Edits to a minibinder against a TonB C-terminal domain protein

The target, a TonB C-terminal domain-containing protein from Phocaeicola coprophilus: MTKVDDSEVETNAPETLQDVSKKDTPRIYEQSEVDVSAFTSLTGTKLVEFYTKLFKYPLIDSNGEQIPVNGKGQVDLIIDDKGNVIDVVIVKGIQPEIDKEFIRVLKQLPPFRPAQVKGKNVYSKLRAPITVVFK

The starting minibinder, 71 residues: QELYIKITFYQKRYIKDDDPTQQFYIDIYIYIDDDGNRYGYVKYRYEYYDKDGNRYTYEYEASYYDDDDDQ

This is the structural model for those sequences.
Amino acid sequence: MTKVDDSEVETNAPETLQDVSKKDTPRIYEQSEVDVSAFTSLTGTKLVEFYTKLFKYPLIDSNGEQIPVNGKGQVDLIIDDKGNVIDVVIVKGIQPEIDKEFIRVLKQLPPFRPAQVKGKNVYSKLRAPITVVFK
Amino acid sequence: QELYIKITFYQKRYIKDDDPTQQFYIDIYIYIDDDGNRYGYVKYRYEYYDKDGNRYTYEYEASYYDDDDDQ
Repeated sequence: MTKVDDSEVETNAPETLQDVSKKDTPRIYEQSEVDVSAFTSLTGTKLVEFYTKLFKYPLIDSNGEQIPVNGKGQVDLIIDDKGNVIDVVIVKGIQPEIDKEFIRVLKQLPPFRPAQVKGKNVYSKLRAPITVVFK
Repeated sequence: QELYIKITFYQKRYIKDDDPTQQFYIDIYIYIDDDGNRYGYVKYRYEYYDKDGNRYTYEYEASYYDDDDDQ
């Protein structure tokens, strides 16, 4: 005999108005959840030209000296349903100054072809492992 | 000395079912040589799985040199 759960919805009158001044973002799909990943619109030489011209590396201190930075990290690009990179999230940082440089450059990417679920464009995360070497 | 930045993008394209049957890995490298010249290249790795689970891998590259004619 199945027990009857008490599923009645209790209505709580709002005691205080909350100022919901920030918006809900659409659902942001993980790469494992999409049928098609977001896909860069730059290819070949244009893709590598973009990064080569834009990255300011090696990092330079106020005395003009190179700052050695080595490490591996991970960033996520948040890409909207129009393909725009709307955020760059440091998942695993390398070092604050190089992390900022990756964010600066990656936010300048031209629109992607957006990710899709069942043929519909969606917000998605695009994962990007990063590496910096100074030897 | 060796100075470089690497960024890797993984991208999948669903062809059938929920499992990806095509996968793209885009490795972007930016190197700086001892003279301060900047070189970039991208390596594409295309992986294709047929319905029997056999994996096929294709790679190709493109490069760019930051040509400063002011030297």

The target's site comprised a strand from Leu126 to Lys135, a helical face around Leu47, Val48 and Tyr51, and loops carrying Phe39, Phe55 and Tyr57. The binder's first strand paired with that strand through backbone hydrogen bonds, while its other strands covered the helix. All structures and outcomes here were computed predictions about the interface, not measurements.

The first mutant had lysine in place of Glu2, arginine in place of Ile32 and serine in place of Tyr44. The originals had, respectively, paired with target Lys135, packed against target Tyr57 and hydrogen-bonded to the backbone of target Gly44. The mutant was dropped, with worse predicted binding than the parent sequence, the best design so far. No reliable complex emerged to show why.

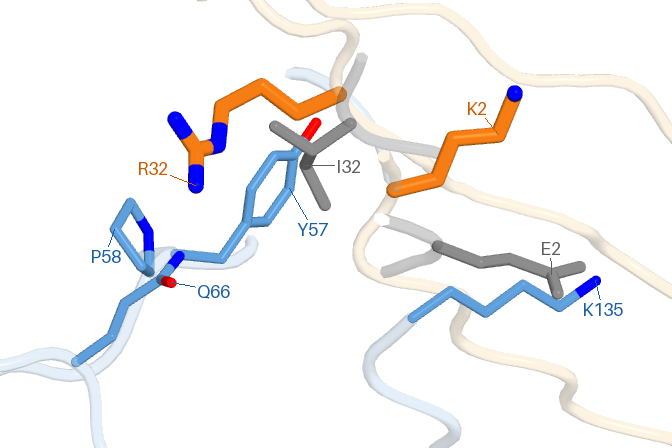
Lysine in place of Glu2 and arginine in place of Ile32 (old side chains gray, new orange), with target Tyr57, Pro58, Gln66 and Lys135 in blue. The close-ups each come from a single predicted structure, whose polar contacts are dashed; the description keeps to bonds found in a majority of the models.

Next came histidine in place of Tyr14, which paired with target Asp35, and glutamate in place of Ile30, which lay against target Tyr51, Thr52 and Phe55. These edits badly hurt predicted binding. The binder could not be placed with confidence, plausibly because a charge suited that aromatic patch poorly.

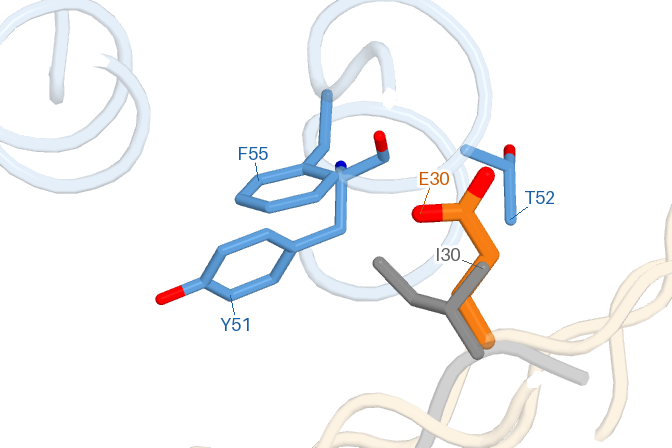
Glutamate in place of Ile30, with target Tyr51, Thr52 and Phe55.

Another mutant had threonine in place of Glu2, phenylalanine in place of Tyr4 and leucine in place of Arg13. The first two originals paired with target Lys135 and Val133, while Arg13 grazed target Asp35. The predicted effect was neutral, so the parent sequence stayed. Thr2 lost its pairing, Leu13 reached target Phe39, and Phe4 kept tyrosine's contacts, suggesting the hydroxyl was dispensable.

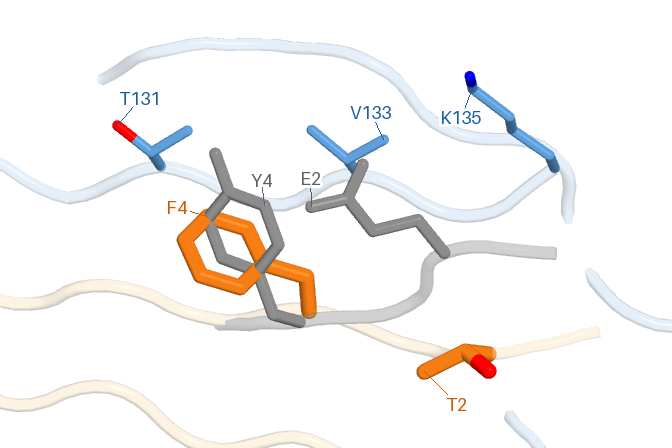
Phenylalanine in place of Tyr4 and threonine in place of Glu2, with target Thr131, Val133 and Lys135.

Tryptophan in place of Phe9 came with isoleucine in place of Tyr64. Phe9 had touched target Leu77, Leu126 and Ala128, and Tyr64, in the fourth strand, had spanned the target helix from Thr45 to Lys53. The mutant lost predicted affinity. Trp9 spread onto target Leu47 and Tyr51, but Ile64 kept only target Thr45 and Val48, so lost helix coverage may have outweighed any gain.

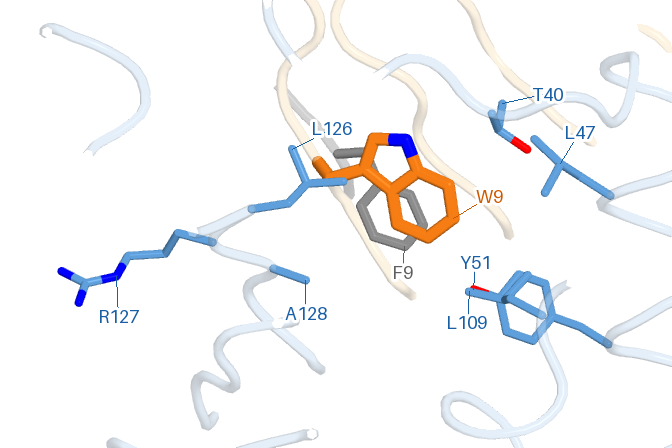
Tryptophan in place of Phe9, with target Leu47, Tyr51, Leu126 and Ala128.

Leucine in place of Ile7 came with valine in place of Ile28. Ile7 had sat among target Tyr51, Phe55, Phe102 and Ile130, and Ile28 against target Leu47 and Tyr51. This mutant was dropped for weaker modelled binding. Val28 kept its partners, but Leu7 lost target Phe55 and binder Arg13 neared the like-charged target Arg113. Shape probably mattered as well as hydrophobicity.

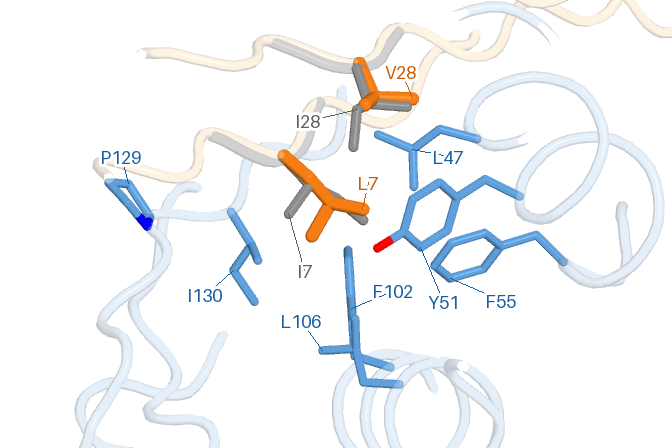
Leucine in place of Ile7 and valine in place of Ile28, with target Leu47, Tyr51, Phe55 and Phe102.

The next mutant had methionine in place of Gln11, valine in place of Gly40 and leucine in place of Ser63. Gln11 had rested on target Ser37 and Phe39, while the others skimmed the target helix. The edits hurt predicted binding. Met11 touched target Phe39 and Thr40, Val40 met target Val48, and Leu63 found no lasting partner. Binder Ile5 and Ile7 each lost an aromatic neighbor, perhaps because added bulk shifted the sheet.

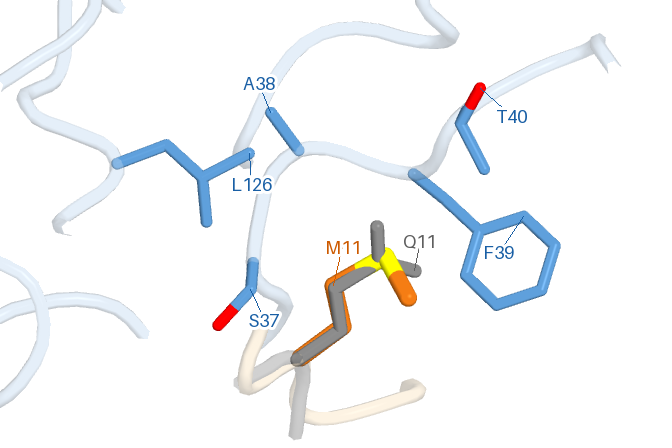
Methionine in place of Gln11, with target Ser37, Phe39 and Thr40.

Aspartate in place of Glu2, the partner of target Lys135, came with alanine in place of Ile28, which covered target Leu47 and Tyr51. The computed effect on binding was detrimental. No dependable arrangement was found; alanine may have left a gap over the helix.

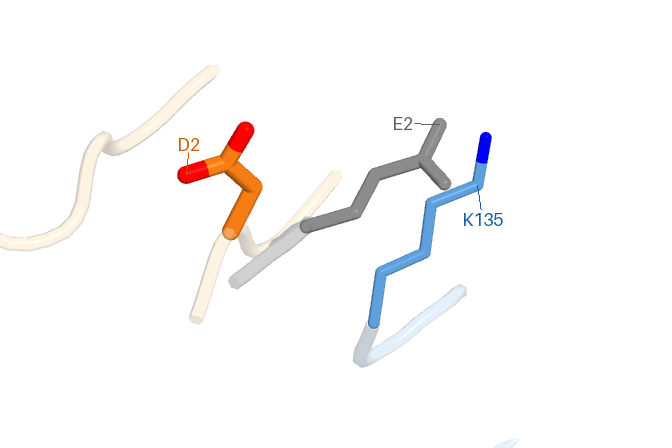
Aspartate in place of Glu2, with target Lys135.

Then came tryptophan in place of Tyr10, whose backbone bonded to target Gln31, and histidine in place of Ala62, which touched target Gly44. The mutant roughly kept its predicted affinity and was not adopted. Both contacts persisted, suggesting the larger rings fitted but added little.

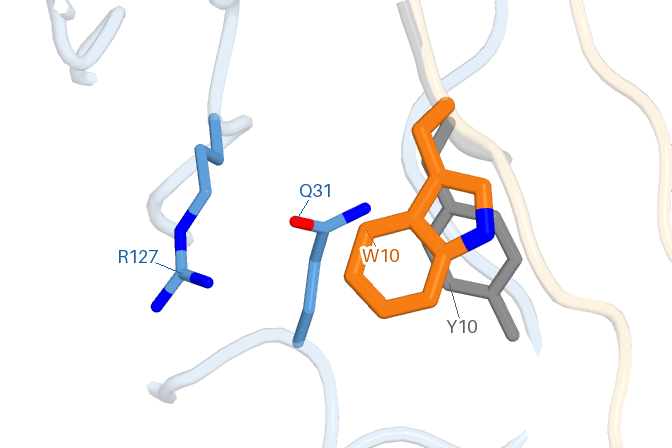
Tryptophan in place of Tyr10, with target Gln31 and Arg127.

Leucine in place of Ile28 came with tyrosine in place of Arg38. Ile28 had covered target Leu47 and Tyr51, and Arg38 had hydrogen-bonded to the target backbone at Thr52, Phe55 and Tyr57. Predicted binding showed no clear gain or loss, and the parent sequence stood. Leu28 covered target Val48 and Tyr51, while Tyr38 packed against target Thr52 and kept the other bonds. Each apparently filled its predecessor's role.

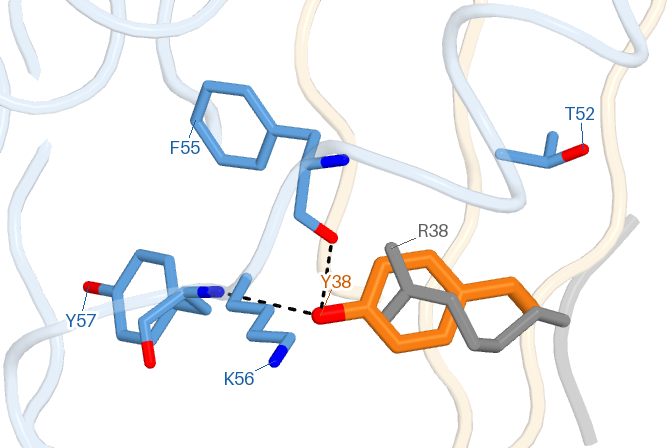
Tyrosine in place of Arg38, with target Thr52, Phe55 and Tyr57.

Arginine in place of Glu2 came with phenylalanine in place of Tyr10, at positions whose backbones bonded to target Lys135 and Gln31. The pair hurt modelled binding. Both bonds survived, while binder Tyr14 lost its pairing with target Asp35 and binder Ile32 left target Tyr57. The edited residues' own contacts did not explain the decline.

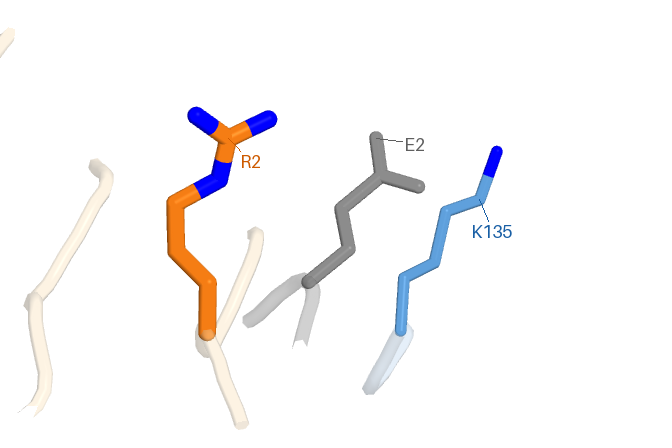
Arginine in place of Glu2, with target Lys135.

Another mutant had leucine in place of Gln1, which brushed target Gln66, Phe134 and Lys135, and arginine in place of Ala62, which touched target Gly44. The predicted effect was detrimental. Leu1 settled on target Lys135, but Arg62 only grazed target Thr45, which binder Tyr64 no longer covered. Arginine may have fitted poorly there.

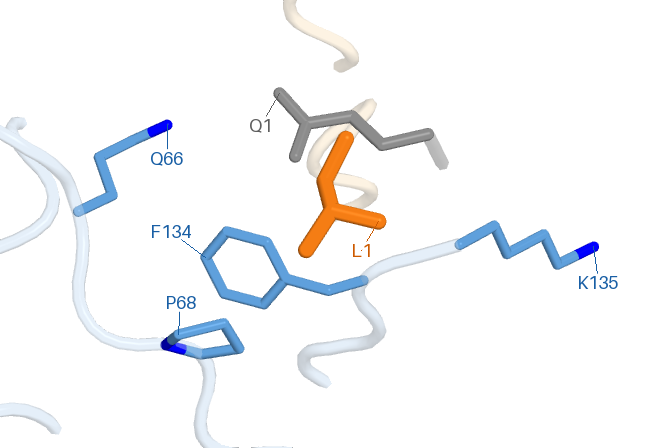
Leucine in place of Gln1, with target Gln66, Phe134 and Lys135.

Next came proline in place of Gln11, lysine in place of Arg38 and serine in place of Val42. Gln11 had touched target Ser37 and Phe39. In the third strand, Arg38 had bonded to the target backbone at Thr52, Phe55 and Tyr57, and Val42 had touched target Gly44. The mutant gained predicted affinity and became the parent sequence. Pro11 stayed on target Phe39, Ser42 met target Val48, and Lys38 bonded to the target backbone at Thr52, Lys53 and Phe55. Proline may have stiffened the loop, and lysine may have suited the carbonyls at the helix end, but no edit was tested alone.

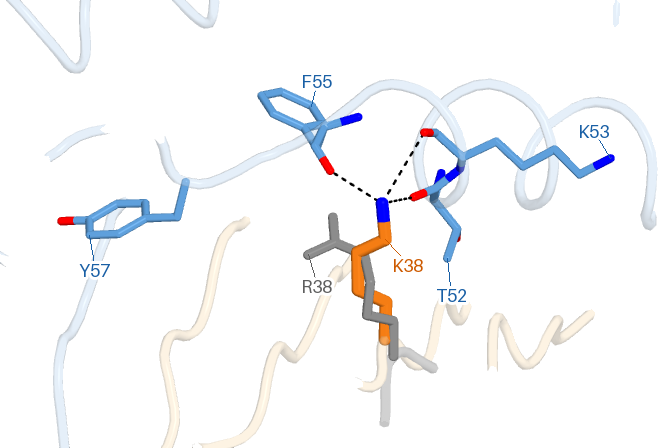
Lysine in place of Arg38, with target Thr52, Lys53, Phe55 and Tyr57.

On that background came glutamine in place of Phe9, which packed against target Leu77, Leu126 and Ala128, and lysine in place of Tyr14, by then only grazing target Asp35. This mutant was a keeper, with better predicted binding, and became the parent sequence. Gln9 lay only loosely near target Tyr51, Phe112 and Leu126 to Ala128, and Lys14 near target Val36. Binder Thr8 and Ile28 gained packing on target Pro129 and Val48, respectively. Removing a ring may have let the sheet settle, though the new side chains' contacts did not explain the gain.

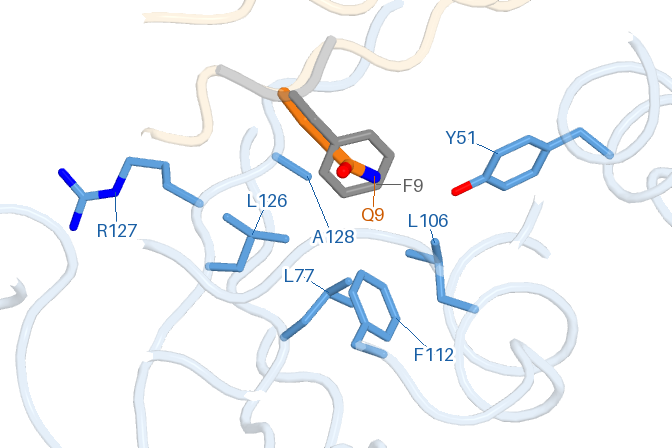
Glutamine in place of Phe9, with target Tyr51, Leu77, Leu126 and Ala128.

The next mutant had leucine in place of Ile7, proline in place of Arg13 and phenylalanine in place of Ile32. Ile7 had touched target Tyr51, Phe102 and Ile130, Arg13 had lain on target Phe39 near Arg113, and Ile32 had skimmed target Phe55, Tyr57 and Gln66. The edits sharply hurt predicted binding. Leu7 added target Leu106 and Phe32 packed against target Phe55 and Tyr57, but Pro13 left target Phe39. The binder loop also lost bonds to target Gln31 and Ser37, suggesting that proline may have distorted it.

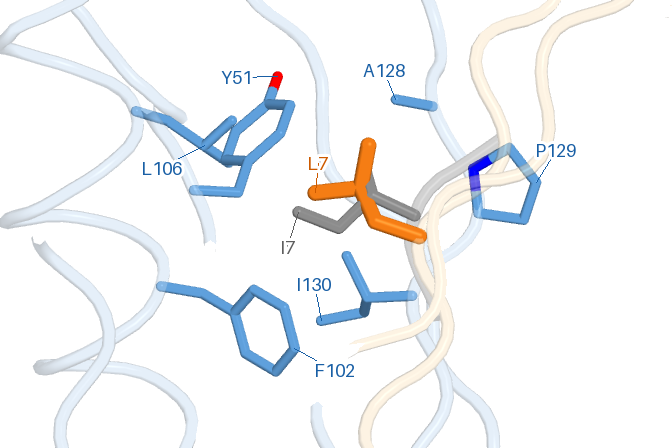
Leucine in place of Ile7, with target Tyr51, Phe102, Leu106 and Ile130.

Arginine in place of Lys6, which paired with target Thr131, came with histidine in place of Asp66, which touched target Lys53. The computed effect was strongly detrimental. Both contacts remained, yet the binder loop lost interactions with target Gln31, Val34 and Phe39. Removing a negative charge beside lysine might have contributed, but the distant loop changes had no evident cause.

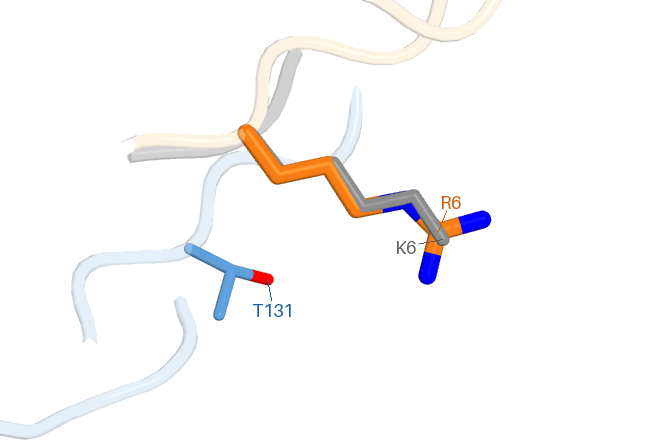
Arginine in place of Lys6, with target Thr131.

Another mutant had lysine in place of Glu2, lysine in place of Pro11 and tryptophan in place of Ala62. The originals had contacted target Lys135, Phe39 and Thr45, respectively. The mutant lost much predicted affinity. Both lysines kept those partners, but Trp62 made only glancing contact. Binder Tyr10 lost target Gln31 and Pro129, and binder Arg13 lost target Phe39, consistent with a looser loop without proline.

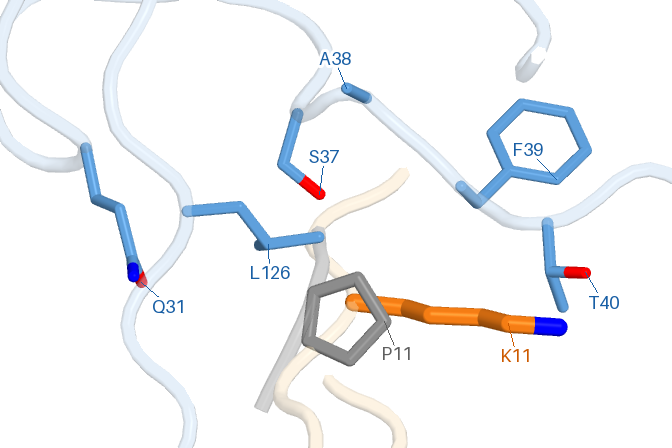
Lysine in place of Pro11, with target Gln31, Ser37 and Phe39.

The best design carried Gln9, Pro11, Lys14, Lys38 and Ser42. Its interface was confidently modelled, and its predicted binding was far better than at the start.

Final sequence: QELYIKITQYPKRKIKDDDPTQQFYIDIYIYIDDDGNKYGYSKYRYEYYDKDGNRYTYEYEASYYDDDDDQ

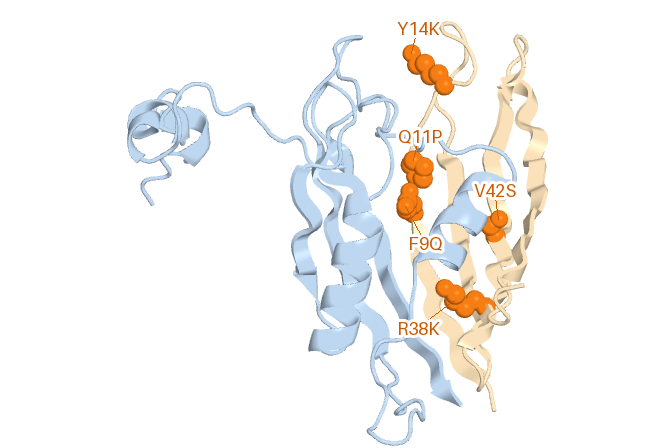
The final complex, with the target pale blue, the binder pale orange and side chains changed from the start as orange spheres.

The predictions favored a binder whose backbone at positions 2, 4, 6 and 8 paired with the target strand, with hydrophobic side chains at 3, 5, 7, 28 and 30 covering the surface around target Tyr51, Phe55, Tyr57 and Phe102. Along the helix, they favored a hydrogen-bond donor at binder position 38 and retention of Tyr64 and Asp66. Binder Pro11, Lys38 and Ser42 were favored as one group, and Gln9 and Lys14 as another. Although no edit was isolated, the predictions argued against a charge at 30, smaller side chains at 28, leucine at 7 and proline at 13. They also favored keeping the binder loop at 10 to 13 anchored on target Gln31, Val34, Ser37 and Phe39, since extra packing elsewhere did not appear to compensate for loosening it.